Student: The target is an SCP domain-containing protein from Caprinae: MRTLASSPLQKSANRTARTPEAGKARLTEPLRVCGSERFLHPTMILRKKLSYLWTLGLCLVASKSPPKVPSIKDDTFIEECLRFHNEARSNVSPPAADMKYMSWDEALAKTAEAWAKKCKFSHNSCSSKLYECHPTFQYAGENLWLGPLTISAAKFAIDMWYDERKFYDFNTKSCSKICGHYTQVAWADSYKVGCAFAICPNFGSPDSALFVCNYAPAGNYLSTSPYRTGTPCSMCEGDTCENKLCRNKERDKSQRYPNWNPSGTHQLIACNPLYVISVLLTII

The starting design is a 90-residue minibinder: MDEEDLDLLQLPDVQDLFMLYFDAKEAAGDGDADDADFAEVYALADRLDDDEFRDALRAFRRFAKNLGDDDLARVFRAARRRRRRRLARR

Predicted complex (target, then binder):
């Protein structure tokens, strides 16, 4: 199961909705006869309307709570995740000859968000299954972090991942302690990332947050160096160089994945029976 | 659980132990996980120095209490017993 993120210690692990019309004349007998007795008894109608009011009131109170996590579409959040990753990637030691710029991927971000919202501090099982984390990348890498949601939580998480570099021995390709978060951050061939936060009170605090980043192509293949050493950009293979990172216009562009729904089902397909019935009724 | 408990998670070894624990729990499913399922947790815990282990033990105790997680409590007690046996052999 853990082959692709396969460092043995890859962080693994709800009214006044409407007032009834008051003062209705006592024509109750006819109204009662037309089945209005089941719905139009004055006290029963009032209780139903009060129930709607109570329900609407709970919804309005709930909708007034501001969201506490940044959106995966928030340009500031996206920029920060990219900056912190690319700053780390541009400053690896020994220097990297082939480090690609890491750009945002909407499908990976959706996958990360869907997983974060499950509030499980464990790896997503999609990461080792063909095309389950992303529609066009076979496998995806994953880094997880659990902690307090603060304005600087993304930076703190990515820094914590990168600081594992002190446990990595580039010559032996081995870790003296867990370092798979670092090797994924520094994985030259992983040029797409998507990240998300979710609030997870099940970990005991109302500001407990799970931070998930997914990477593609997946890094951390066993017995493989995260990058090739050498003069920065000397092995960019036809890419241009910017800030010690290999840049490619086509590779680095944003792509939309409007039909990618990793938390969802094929509910749009399930609506086909209603569409077919509607078309048949129209023809008949 | 309070801010101090979340601060203990920001110790890298504590966070690593928690991920290994929860990953093992998820892999075992709803059944009881056994000591073999937590082998990676014990391997990491055995490599901690005394200060690191003390912080991990404090975090495990607090989280086991706050989450009502009996397996987490059992695992930290087992890691503590393993460490005491090692120290007794010195």
């Amino acid at each position: 199961m853990r082959t692709l993120a396969s460092s043995p210690l890859q962080k693994s692990a709800n009214r006044t909705a409407r007032t009834p019309e008051a003062g209705k004349a006592r024509l109750t007998e006819p109204l009662r006869v037309c089945g209005s007795e089941r719905f139009l008894h004055p006290t029963m109608i009032l209780r139903k309307k009060l129930s709607y009011l109570w329900t609407l009131g709970l919804c309005l109170v709930a909708s007034k709570s501001p969201p506490k996590v940044p959106s995966i579409k928030d340009d500031t959040f996206i920029e920060e995740c990219l900056r912190f990753h690319n700053e780390a990637r541009s400053n690896v030691s020994p220097p990297a000859a082939d480090m690609k710029y890491m750009s945002w991927d909407e499908a990976l971000a959706k996958t990360a968000e869907a997983w974060a919202k499950k509030c499980k501090f464990s790896h997503n099982s999609c990461s080792s299954k063909l095309y389950e984390c992303h529609p066009t990348f076979q496998y995806a890498g994953e880094n997880l972090w659990l902690g307090p949601l603060t304005i600087s939580a993304a930076k703190f998480a990515i820094d914590m991942w990168y600081d594992e570099r002190k446990f990595y021995d580039f010559n032996t390709k081995s870790c003296s302690k867990i370092c798979g978060h670092y090797t994924q951050v520094a994985w030259a061939d992983s040029y797409k990332v998507g990240c998300a936060f979710a609030i997870c009170p099940n970990f005991g605090s109302p500001d407990s947050a799970l931070f998930v980043c997914n990477y593609a192509p997946a890094g951390n293949y066993l017995s493989t160096s995260p990058y090739r050493t050498g003069t920065p950009c000397s092995m960019c293979e036809g890419d241009t160089c910017e800030n010690k990172l290999c840049r490619n216009k086509e590779r680095d562009k944003s792509q939309r994945y409007p039909n990618w729904n990793p938390s969802g089902t094929h509910q749009l397909i399930a609506c086909n029976p209603l569409y077919v019935i509607s078309v048949l009724l129209t023809i008949i | 659980m309070d801010e101090e408990d979340l601060d203990l998670l920001q110790l890298p070894d504590v966070q690593d132990l928690f991920m290994l624990y929860f990953d093992a729990k998820e892999a075992a499913g709803d059944g009881d996980a056994d000591d073999a399922d937590f082998a990676e947790v014990y391997a990491l815990a055995d490599r901690l120095d005394d200060d690191e282990f003390r912080d991990a033990l404090r975090a495990f105790r607090r989280f086991a209490k706050n989450l009502g997680d009996d397996d987490l409590a059992r695992v930290f007690r087992a890691a503590r017993r393993r460490r005491r046996r090692r120290l007794a052999r010195r």

Where do they meet?

Tutor: The site spans target strands (L144 to P148, S208), helical residues (F156, M160, E164, H181) and loops around F121, I178 and F203. Positions up to 90 are the binder's unless I say otherwise; higher ones are the target's. Every structure and binding effect here is predicted by computation, not measured.

Student: What does M19Q/F22V do in the first round?

Tutor: It brings a large predicted loss. In helix 2, M19 lies against F121, H123 and L144, and F22 against F121 and F203. The variant cannot be placed reliably. Weaker hydrophobic packing is plausible, but neither change is isolated.

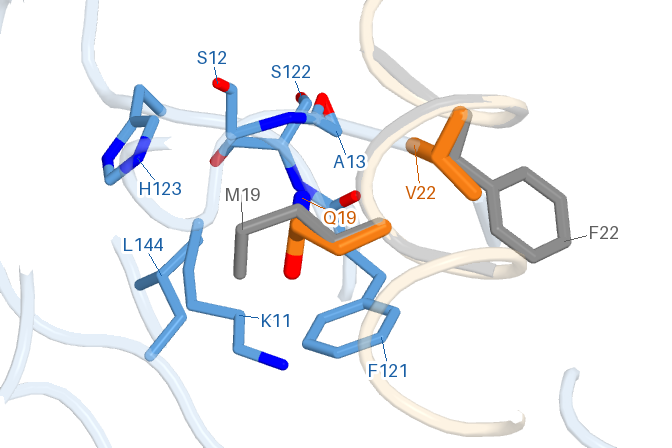
M19Q/F22V overlaid on the earlier pose near F121, H123 and L144, with old side chains gray, new ones orange and target residues blue. Only one of the repeated predictions is pictured each time, with dashes for its possible hydrogen bonds; the description keeps to bonds found in a majority of the models.

Student: And M19T/L67G?

Tutor: Predicted affinity falls sharply, again with no dependable pose. Threonine is shorter and more polar than methionine, while glycine removes the helix 4 side chain touching F203. Either could matter.

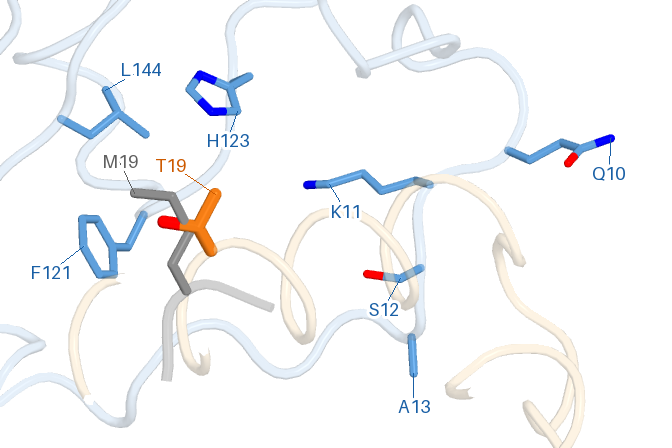
M19T beside F121, H123 and L144.

Student: How about L9Y/Q15Y?

Tutor: The calculation strongly disfavors it. L9, in helix 1, rests on L146. Q15, in helix 2, contacts F121, W145 and L146 and hydrogen-bonds to the L146 backbone. The tyrosines may crowd this strand, though no trustworthy pose emerges to check.

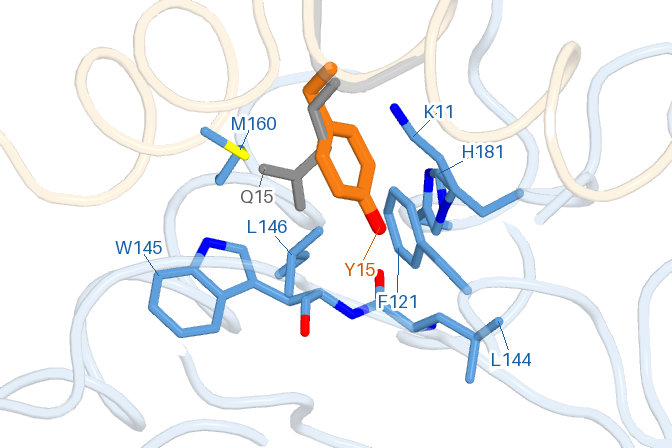
Q15Y overlaid on the earlier pose near F121, W145 and L146.

Student: What happens with D16Y?

Tutor: It is expected to be a weaker binder. D16, in helix 2, touches I178 and sits near the like-charged E164. Tyrosine keeps I178, hydrogen-bonds to E164 and reaches H181, but the pose moves. These added contacts don't explain the loss.

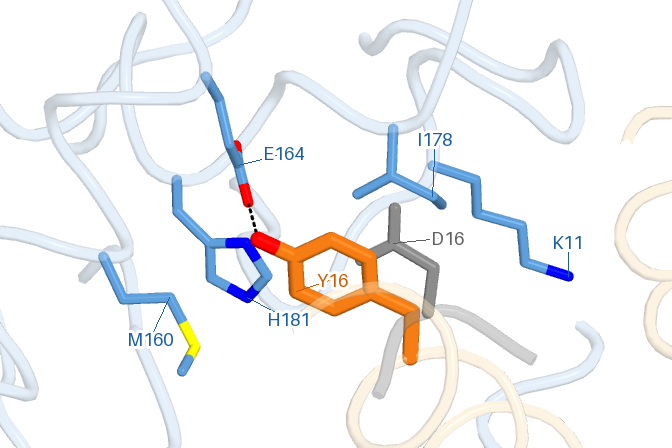
D16Y with E164, I178 and H181.

Student: And P12S/E26I?

Tutor: Predicted affinity is much lower. Both sit in helix 2, where P12 covers M160 and E26 forms a salt bridge with K120. In the shifted pose, serine has no lasting contact and isoleucine only grazes S122. Either missing interaction could contribute.

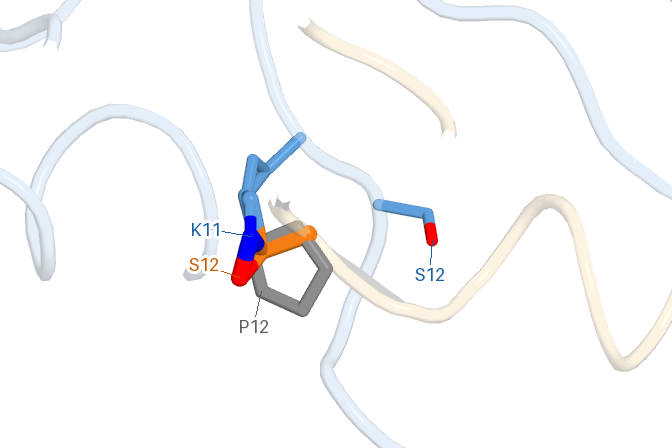
P12S near the target's own K11 and S12, with the old binder overlaid on the new pose.

Student: What about F63T?

Tutor: That is a large predicted loss. Both side chains merely brush F203 from helix 4, but the binder shifts, L67 picks up N202, and E26 stops packing against K120. Perhaps F63 supports the binder's own fold.

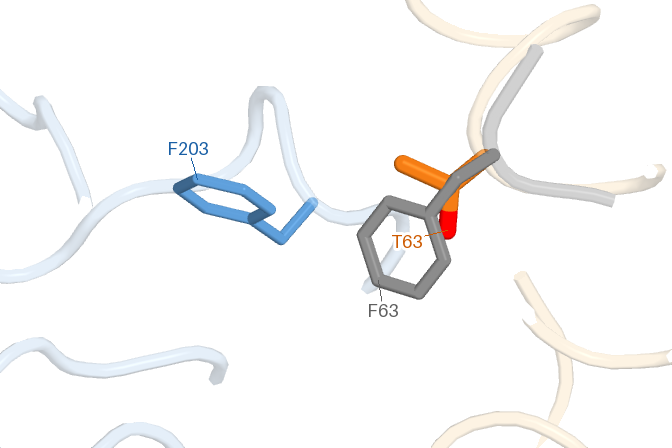
F63T near F203, with the old binder overlaid on the new pose.

Student: How does L6I fare?

Tutor: Predicted affinity drops steeply. L6, in helix 1, touches P148 and S205; isoleucine keeps only P148 as the pose shifts. Branching next to the backbone may fit poorly here.

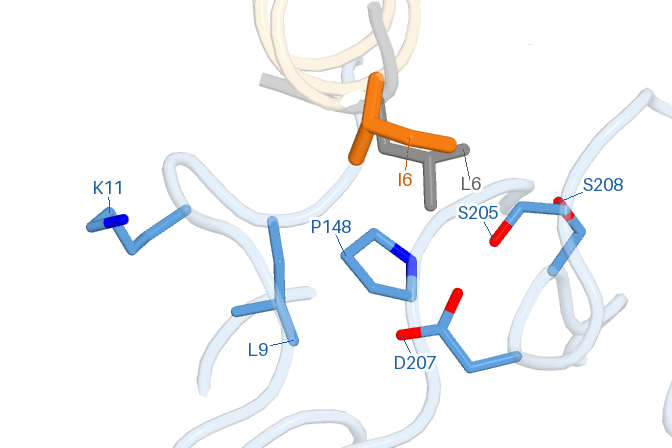
L6I with P148, S205 and S208.

Student: And L6W?

Tutor: The calculation favors it, so it becomes the current lead. Tryptophan spans G147, P148 and S208, suggesting that its broad ring suits this stretch of small residues. The pose adjusts, with M1 gaining S205 and Q15 no longer packing on L146.

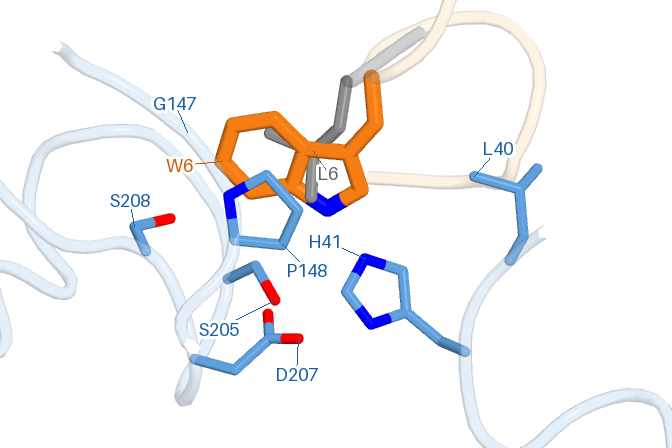
L6W near G147, P148 and S208, with the old binder overlaid on the new pose.

Student: What does M19L/F76G do to that lead?

Tutor: Predicted affinity rises, and both changes carry forward. In a shifted pose, L19 keeps F121 and exchanges H123 and L144 for S122. Position 76, in helix 5, has no persistent target contact before or after. Leucine may preserve nonpolar packing that glutamine and threonine cannot, but its effect is inseparable from F76G's.

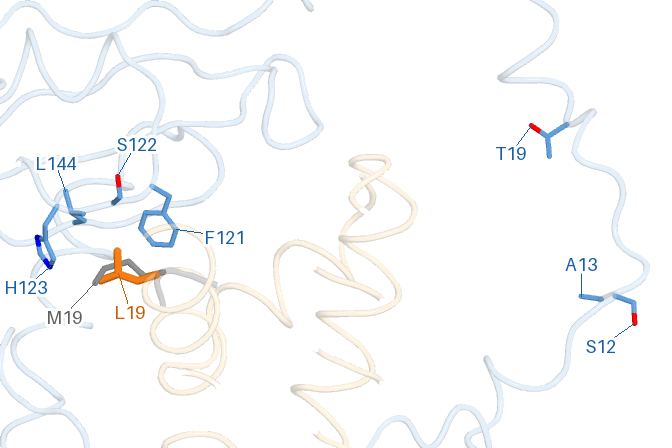
M19L among F121, S122, H123 and L144.

Student: How about Q15L/F22Y?

Tutor: It is expected to bind far more weakly than the current lead, and its placement is uncertain. In the lead, Q15 touches F121, W145 and M160 and hydrogen-bonds to the L146 backbone, which a leucine side chain cannot do. Tyrosine also adds a hydroxyl near F121 and F203, so the cause stays open.

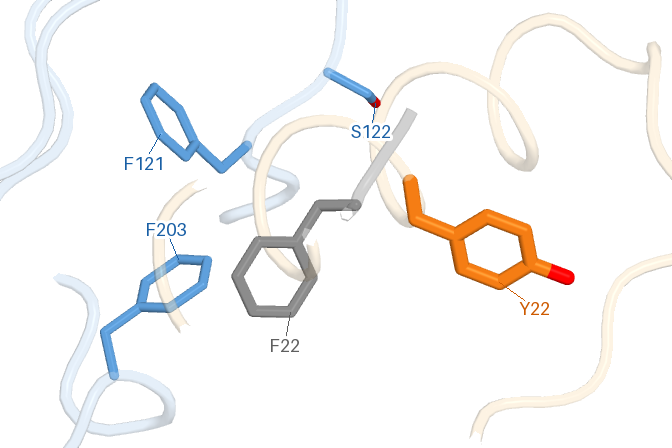
F22Y overlaid on the earlier pose near F121, S122 and F203.

Student: And D16N/F22G?

Tutor: This is a predicted gain, and the pair joins the current lead. Asparagine retains I178 without a negative charge beside E164, plausibly easing repulsion. G22 only skims F121 and S122, while W6 gains S205 and D23 packs against H123. Neither change earns sole credit, but the ring at 22 is dispensable here, so its removal alone may not explain the first round.

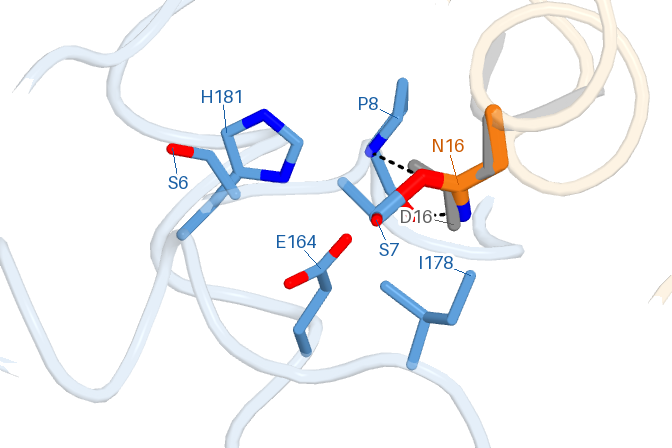
D16N with E164, I178 and H181.

Student: What about D23N?

Tutor: Predicted affinity is essentially unchanged, and the lead keeps D23. At this helix 2 position, asparagine loses packing against H123 but retains S122 and the hydrogen bond to the H123 backbone. The charge seems unnecessary.

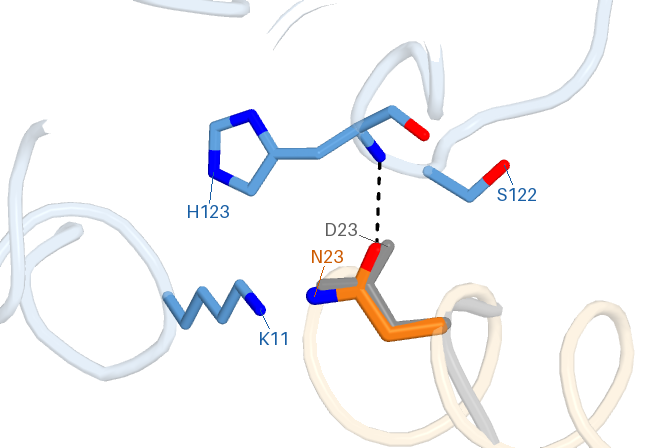
D23N near S122 and H123, with the old binder overlaid on the new pose.

Student: And W6E?

Tutor: The calculation disfavors it. Glutamate trades the ring's packing on G147, P148, S205 and S208 for a hydrogen bond to S205, apparently a poor exchange. As the pose moves, L20 replaces L44 against I178, M1 leaves S205, and E26 loses its packing on K120.

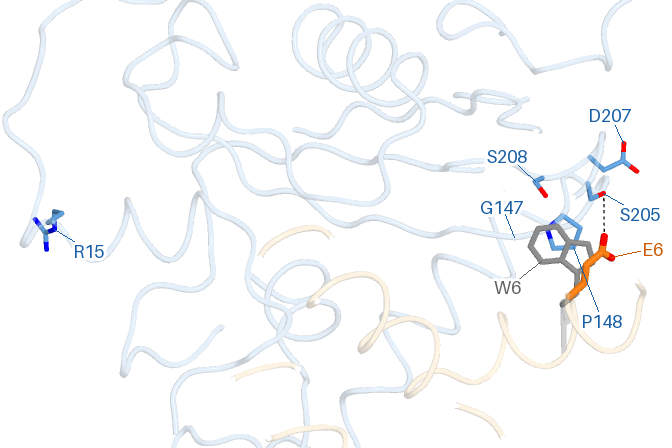
W6E with G147, P148, S205 and S208.

Student: What does W6F/D13A give?

Tutor: Lower predicted affinity. Phenylalanine holds none of tryptophan's contacts, and alanine removes helix 2's salt bridge to K177. The binder shifts, F18 gaining L146 and F203 while P12 leaves M160. A smaller ring may be insufficient, but the missing charge could also be responsible.

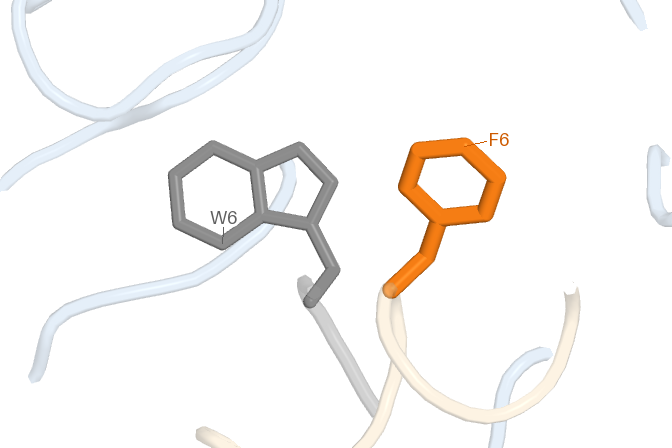
W6F, with the old binder overlaid on the new pose and no target residue close enough to draw.

Student: Which design comes out best overall?

Tutor: The one carrying L6W/D16N/M19L/F22G/F76G, with a confidently modelled interface and much higher predicted affinity than the start: MDEEDWDLLQLPDVQNLFLLYGDAKEAAGDGDADDADFAEVYALADRLDDDEFRDALRAFRRFAKNLGDDDLARVGRAARRRRRRRLARR

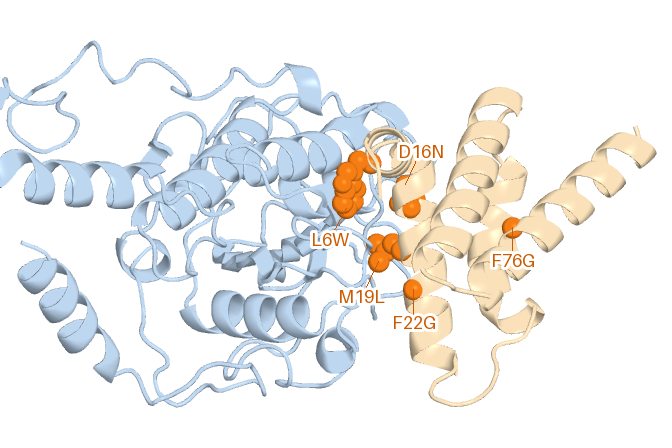
The final complex, with the target pale blue, the binder pale orange and changed side chains as orange spheres.

Student: So what does this target want from a binder?

Tutor: Most clearly, the predictions favor tryptophan at 6, spread over G147, P148, S205 and S208, and they support keeping F63. Paired changes suggest leucine at 19, which ends up against F121, S122, H123 and L144, and a small neutral amide at 16 near E164, with glycine tolerated at 22.

The best model also keeps nonpolar L9, P12, F18 and L67 against L146, M160, F121 and F203, respectively. Q10 and Q15 hydrogen-bond to the L146 backbone, and aspartate or asparagine at 23 to that of H123. Acidic D13 and E52 pair with K177, and E26 with K120. Most of these are not tested singly.

The predictions argue against isoleucine or glutamate at 6, tyrosine at 16 and threonine at 63, and, less certainly, against polar residues at 19 or replacing Q15.